# Fitting a minibinder to a fatty-acid binding protein

A phenylalanine on a target helix is the landmark of this site, a flat, greasy ring with charged residues close by. The target is a cytosolic fatty-acid binding protein domain-containing protein from Branchiostoma, possibly just one domain of it, and the minibinder has 68 residues. All structures and effects on binding here are computed, not measured.

Target sequence: MSITDINGSWKVSGHENFEAFLKEAGIPQEHWEHMKTGSAKYTVTQDGDSVTLVEADTDGAHTATNTFKLGQEFDKKGIDGKTRKATITFSGGVLTITVPDMGNGKKGVFTKQPSGDTMTEVRPHQITMIYNKVQYPLANYSPSITVLISP

Starting binder: EEEEEEEEDSRLLLEVLALLHQFVETGEFNAEGFREIAKDITDPKKKRAVERLIERLEAREAEEEAAQ

Backbone model:
């Protein structure tokens, strides 16, 4: 397993605990479907002990580029445009992103684990997203968060 | 005037959804942001729905904090 196994374009194909979380949180059901959709594109390159990770939704709305050393805390820019202290590790085929303070004093831990053409992402609140690798070379339109609500 | 209020409330609900999406994807709960949006909502039913959402999320956050 190599850290570059995460490279590619990915589209949500399944989830676990997500609808239960949405229901318990009281999120109106009309928003559930677009919250269950999504895409991700990752490009990891290494130069010595420096790792560069380019993250994007494949719809093209948001991108972030970070260069870091595994296991060393750095200022990570998320695709939401916010910068947070983070440490990224890779062990046992699992990429783990640990954020000590998600902006509310609470720790966030995210894991990403590719296995062939499937990738499993675990988010805070035990939400699991399952992705299939896709052949989209680029996302040329963006169903951004502004598409989530229609009049 | 009613049409303008409906458009403003729709825009505010888009902001609520953006904060909720942030919470779901990252775990960040921006309680102040949610409450600021709720103050400006004019439709009482929509305003109360957002307030109930805030209350549920706060309760969930408190449970997670106690479990740590």

## The binder's first and third helices

What does L17P+Q22I+E64L do, with two changes in the binder's first helix and one in its third? It ranks worse than the start, which stays the current lead. Neither design docks reliably, so contacts cannot explain the difference.

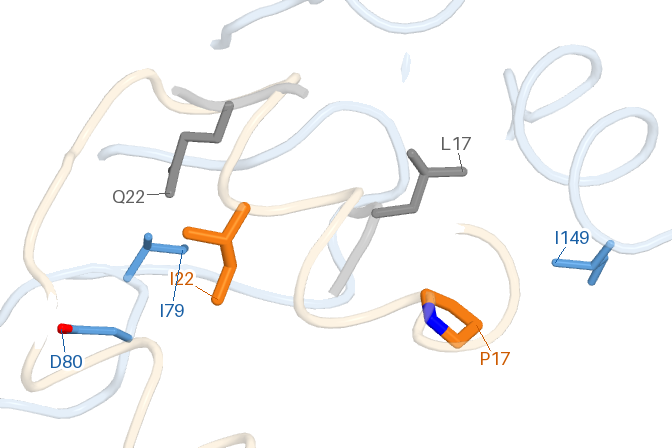
L17P+Q22I near target I79, D80 and I149, with the old binder laid onto the new pose, old side chains gray, new ones orange and target residues blue. The close-ups each come from a single predicted structure, whose polar contacts are dashed; the discussion ignores those that don't recur across predictions.

How about R60M alone, in the third helix? It is predicted to be beneficial and becomes the current lead. The binder now has a defined placement, with M60 against target F21, E24 and A25. A flexible, nonpolar methionine probably suits that ring and small alanine better than charged arginine does.

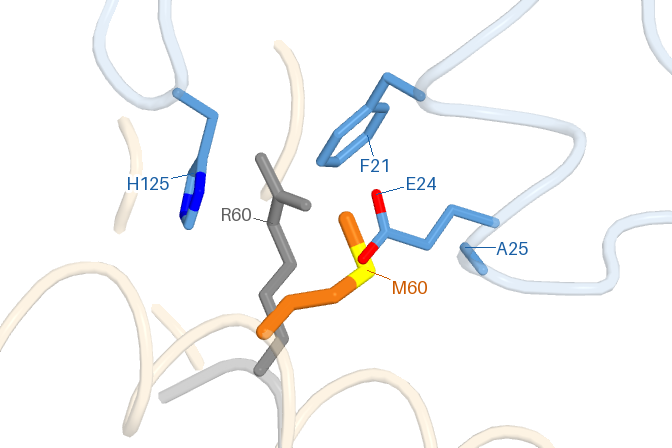
R60M beside target F21, E24, A25 and H125.

What follows from T26E+E61F+E63Q, spread over both helices? This mutant ranks far worse and no longer docks reliably. In the lead, binder T26 grazes target M102 and F110, while binder E61 rests on target K106 and hydrogen-bonds to H125. Phenylalanine cannot make that bond, which may outweigh any relief from removing binder E63's charge near target E24.

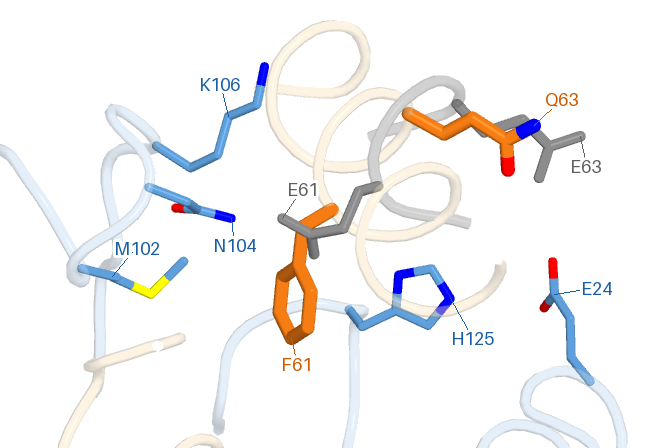
E61F+E63Q with target E24, K106 and H125.

## The binder's loop and its neighboring helices

Does E28D+L57G+Q68M, altering two loop positions and the third helix, make a difference? It is expected to help, and all three changes carry forward. Binder E28 had salt bridges to target K82 and R84 but sat near negative D80; the shorter D28 lies against target M102. G57 and M68 give up faint contacts, while binder L53 shifts from target A25 to G26, which binder R56 also reaches. The gain may come from this resettling.

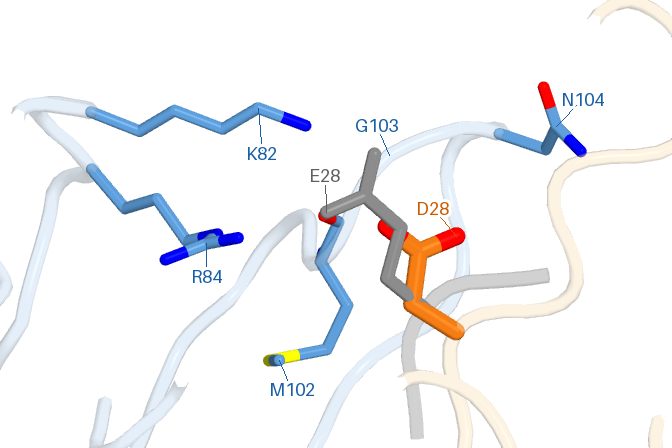
E28D among target K82, R84 and M102.

What happens to the third helix with R56T+M60E+E61D? A much weaker binder is expected, and its placement is uncertain. The lead's R56 hydrogen-bonds to the target backbone at K23 and E24, probably beyond threonine's reach. Glutamate at binder position 60 would bring a negative charge toward target E24, and D61 shortens the side chain resting on target K106.

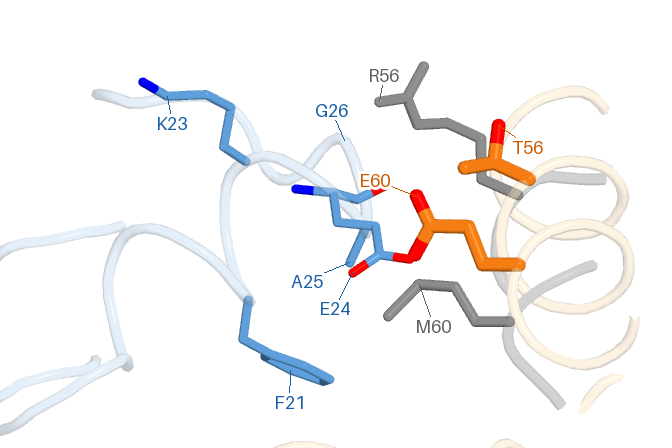
R56T+M60E laid onto the earlier pose, by target F21, K23, E24 and A25.

How does H21W+D28E+M60R fare? It ranks far worse, with no dependable docking. Two changes restore starting residues, including the arginine already disfavored at position 60. Tryptophan might also crowd target M35, which binder H21 touches, but its effect cannot be separated.

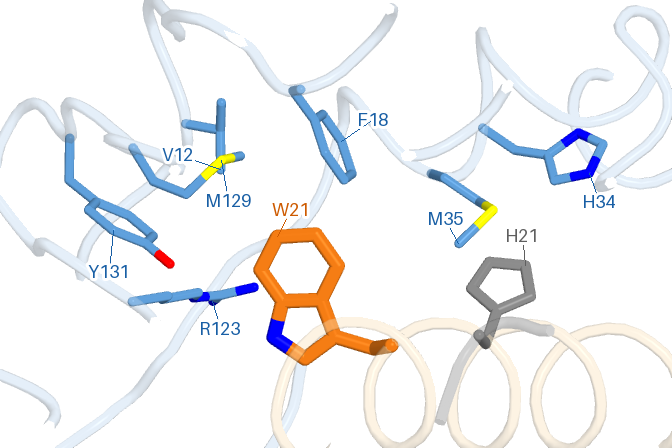
H21W with target F18, H34 and M35.

And three new aromatic rings, V24F+E25Y+D28F? They are predicted to be strongly deleterious, leaving no settled placement. In the lead, V24 nestles against target F18 and F21, E25 brushes target F110 and R123, and D28 meets target M102. The rings may be too bulky for these spaces.

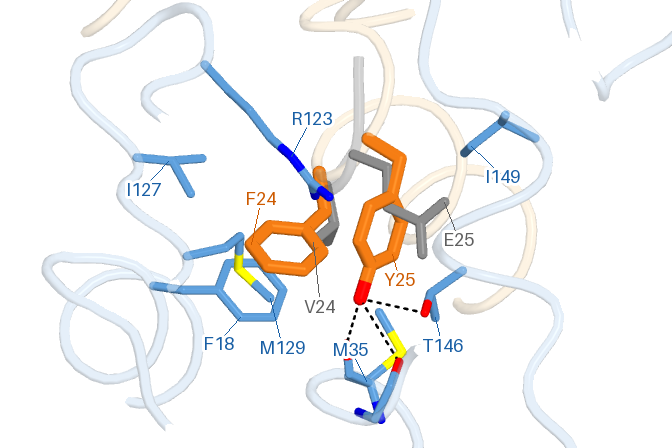
V24F+E25Y near target F18, M35, R123 and I149.

## Along the first helix

What does H21L+F23Y+E25R bring? This mutant ranks better and takes over as the current lead. Leucine keeps histidine's contact with target M35 and adds I145, both good nonpolar partners. Binder Y23 stays on target F21 and gains a hydrogen bond to H125. Binder R25 lies against target I149 and R123, so added packing may offset the like charge of the two arginines.

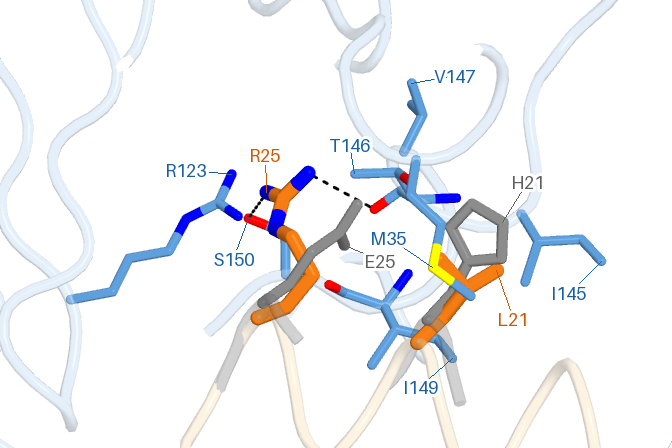
H21L+E25R with target M35, R123, I145 and I149.

Where does A18G+Q22E+D28V land? It is expected to be a stronger binder, and the changes are kept. Binder position 22 trades packing on target I149 for a salt bridge with K82. Binder V28 offers target M102 a nonpolar partner in place of aspartate, and binder G18 only grazes target I149. Either of the first two could explain the gain, which comes despite binder Y23 losing its hydrogen bond.

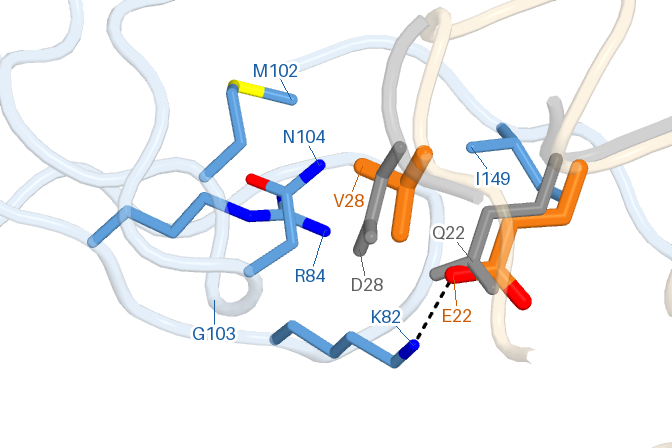
Q22E+D28V beside target K82, M102 and I149.

What about L21P by itself? It is expected to hurt badly. Leucine sits firmly on target M35, which proline hardly reaches, and proline lacks the backbone NH that a helix uses for hydrogen bonding. Far along the chain, binder E61 exchanges its hydrogen bonds to target K106 and H125 for one to N104, suggesting that the whole binder shifts.

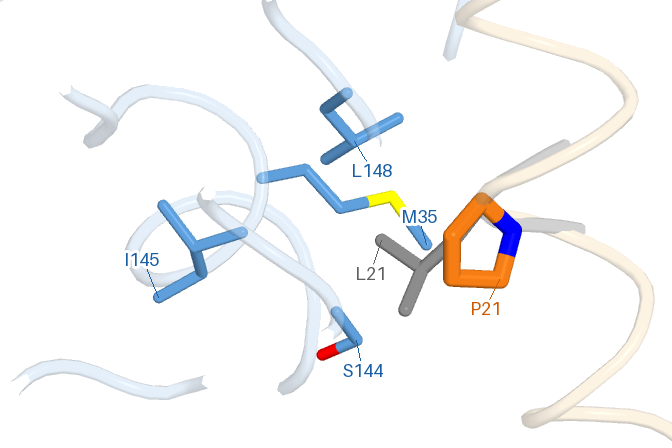
L21P near target M35, I145 and L148.

How do the hydrophobic swaps V24L+V28Y+L53I turn out? The mutant ranks far worse. Binder L24 still meets target F18 and F21, and binder Y28 extends from target M102 to G103 and N104. However, binder I53 only skims target G26 and A25, and the backbone hydrogen bonds linking binder R56 to target K23 and binder E61 to target K106 disappear. Extra bulk in one place may loosen the fit elsewhere.

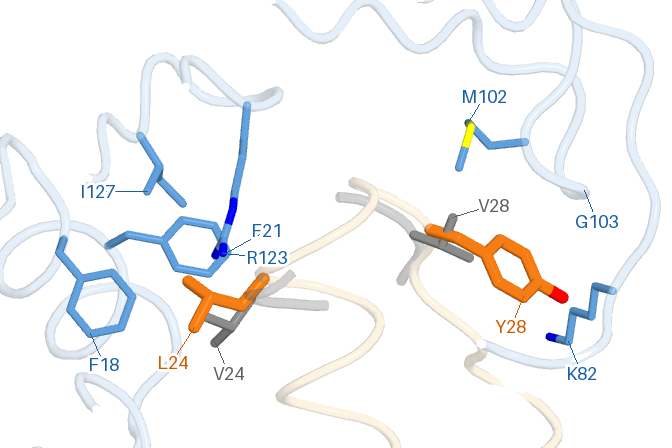
V24L+V28Y with target F18, F21, M102 and G103.

## Around target F21 and the charged residues

What is the effect of E22N+Y23R+E63D? It is predicted to be highly deleterious, and docking becomes unreliable. Asparagine cannot keep the salt bridge to target K82, and arginine replaces the ring lying on target F21. Binder D63 retains the negative charge that E63 holds near target E24.

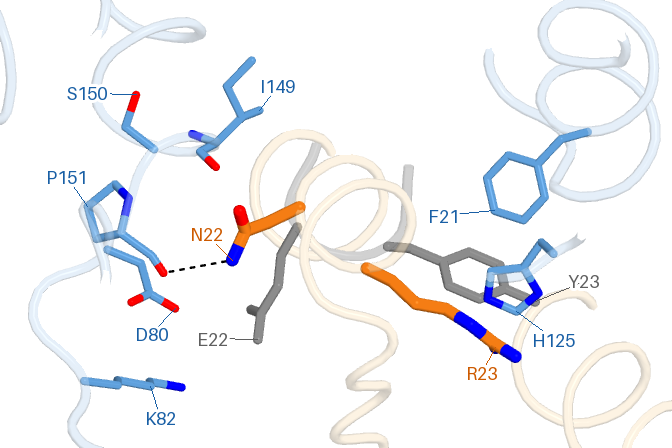
E22N+Y23R by target F21, K82 and H125.

How does E1Q+Y23F+M60R compare with the current lead? It ranks far worse and lacks a clear placement. Binder E1 has no lasting target contact, and F23 served in earlier leads, so losing methionine's packing on target F21, E24 and A25 is the likeliest cause.

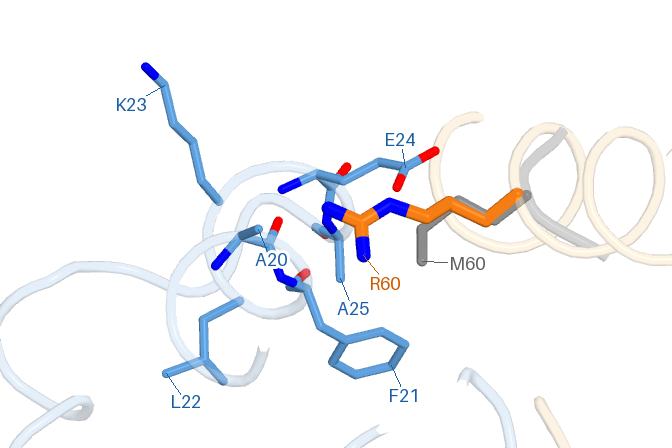
M60R laid onto the earlier pose, beside target F21, E24 and A25.

What comes of E63Y+E64D+E65I, at the tip of the third helix? A far weaker binder is expected, with no trustworthy pose. In the lead, E63 sits near target E24, E64 hydrogen-bonds to target H125, and E65 brushes target K106. Aspartate may be too short for that bond, and the two greasier residues may suit these charged surroundings poorly.

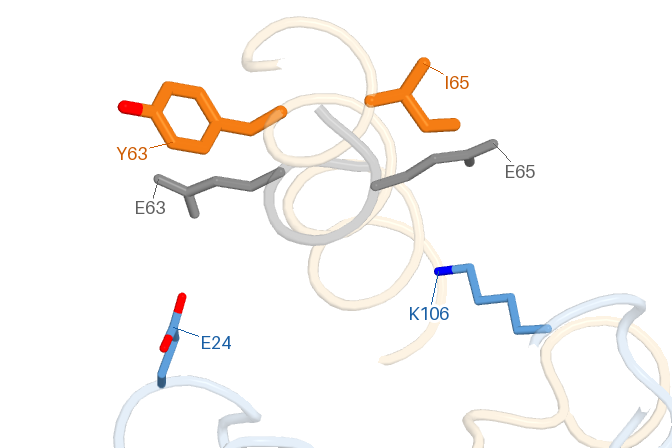
E63Y+E65I laid onto the earlier pose, near target E24 and K106.

What if three side chains shrink, as in L17A+E22D+E64D? This is expected to hurt greatly, and the binder's position becomes uncertain. Alanine has little to replace leucine's packing on target H31. Both aspartates keep their charge but may fall short of target K82 and H125.

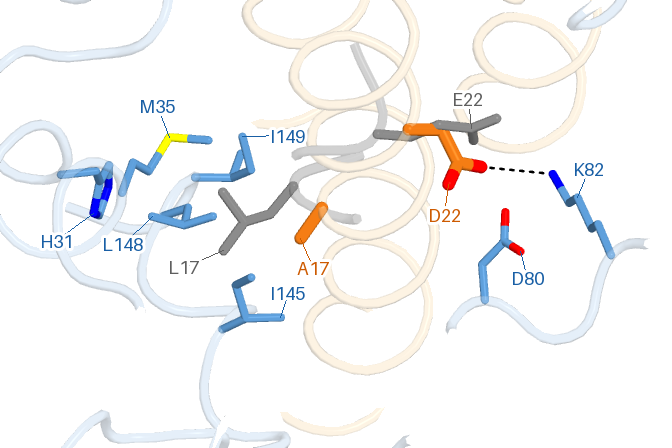
L17A+E22D with target H31, M35 and K82.

How does V24Q+M60Y+E61Y do? It ranks far worse, without reliable docking. Glutamine would put a polar amide against target F18 and F21, and Y60 is bulkier and stiffer than methionine. Y61 gives up the charge behind the lead's salt bridge to target K106. Any of these could contribute.

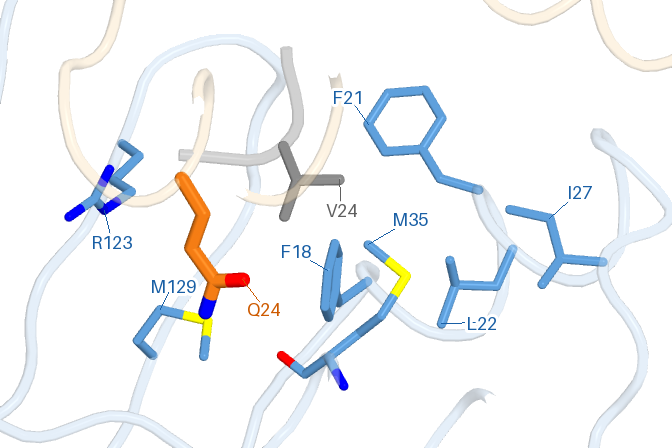
V24Q among target F18, F21, I27 and M35.

## The whole interface

The best design carries R60M, then E28D+L57G+Q68M, then H21L+F23Y+E25R, then A18G+Q22E+D28V. It ranks far better than the start, and its interface is predicted with confidence.

Final binder: EEEEEEEEDSRLLLEVLGLLLEYVRTGVFNAEGFREIAKDITDPKKKRAVERLIERGEAMEAEEEAAM

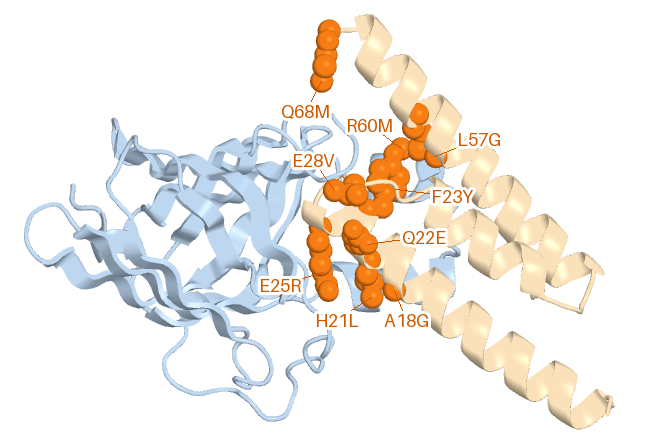
The final complex, with the target pale blue, the binder pale orange and side chains that differ from the start as orange spheres.

The predictions favor surrounding target F21 with a methionine at binder position 60, a compact valine at 24 and an aromatic ring at 23. Binder leucines 17, 20 and 21 extend this surface over target H31, I27 and M35, while binder V28 and L53 cover target M102 and G26. Around these, the favored polar residues are long ones: E22 for target K82, R56 for the target K23 backbone, E61 for target K106 and H125, and E64 for target H125.

The predictions disfavor charge at binder position 60, proline at 21, larger or polar residues at 24, aromatic rings at 28 or 61, and shortened acids at 22, 61 and 64. Only methionine over arginine at 60 and leucine over proline at 21 rest on single changes; the other preferences are inferred from combined changes and modelled contacts.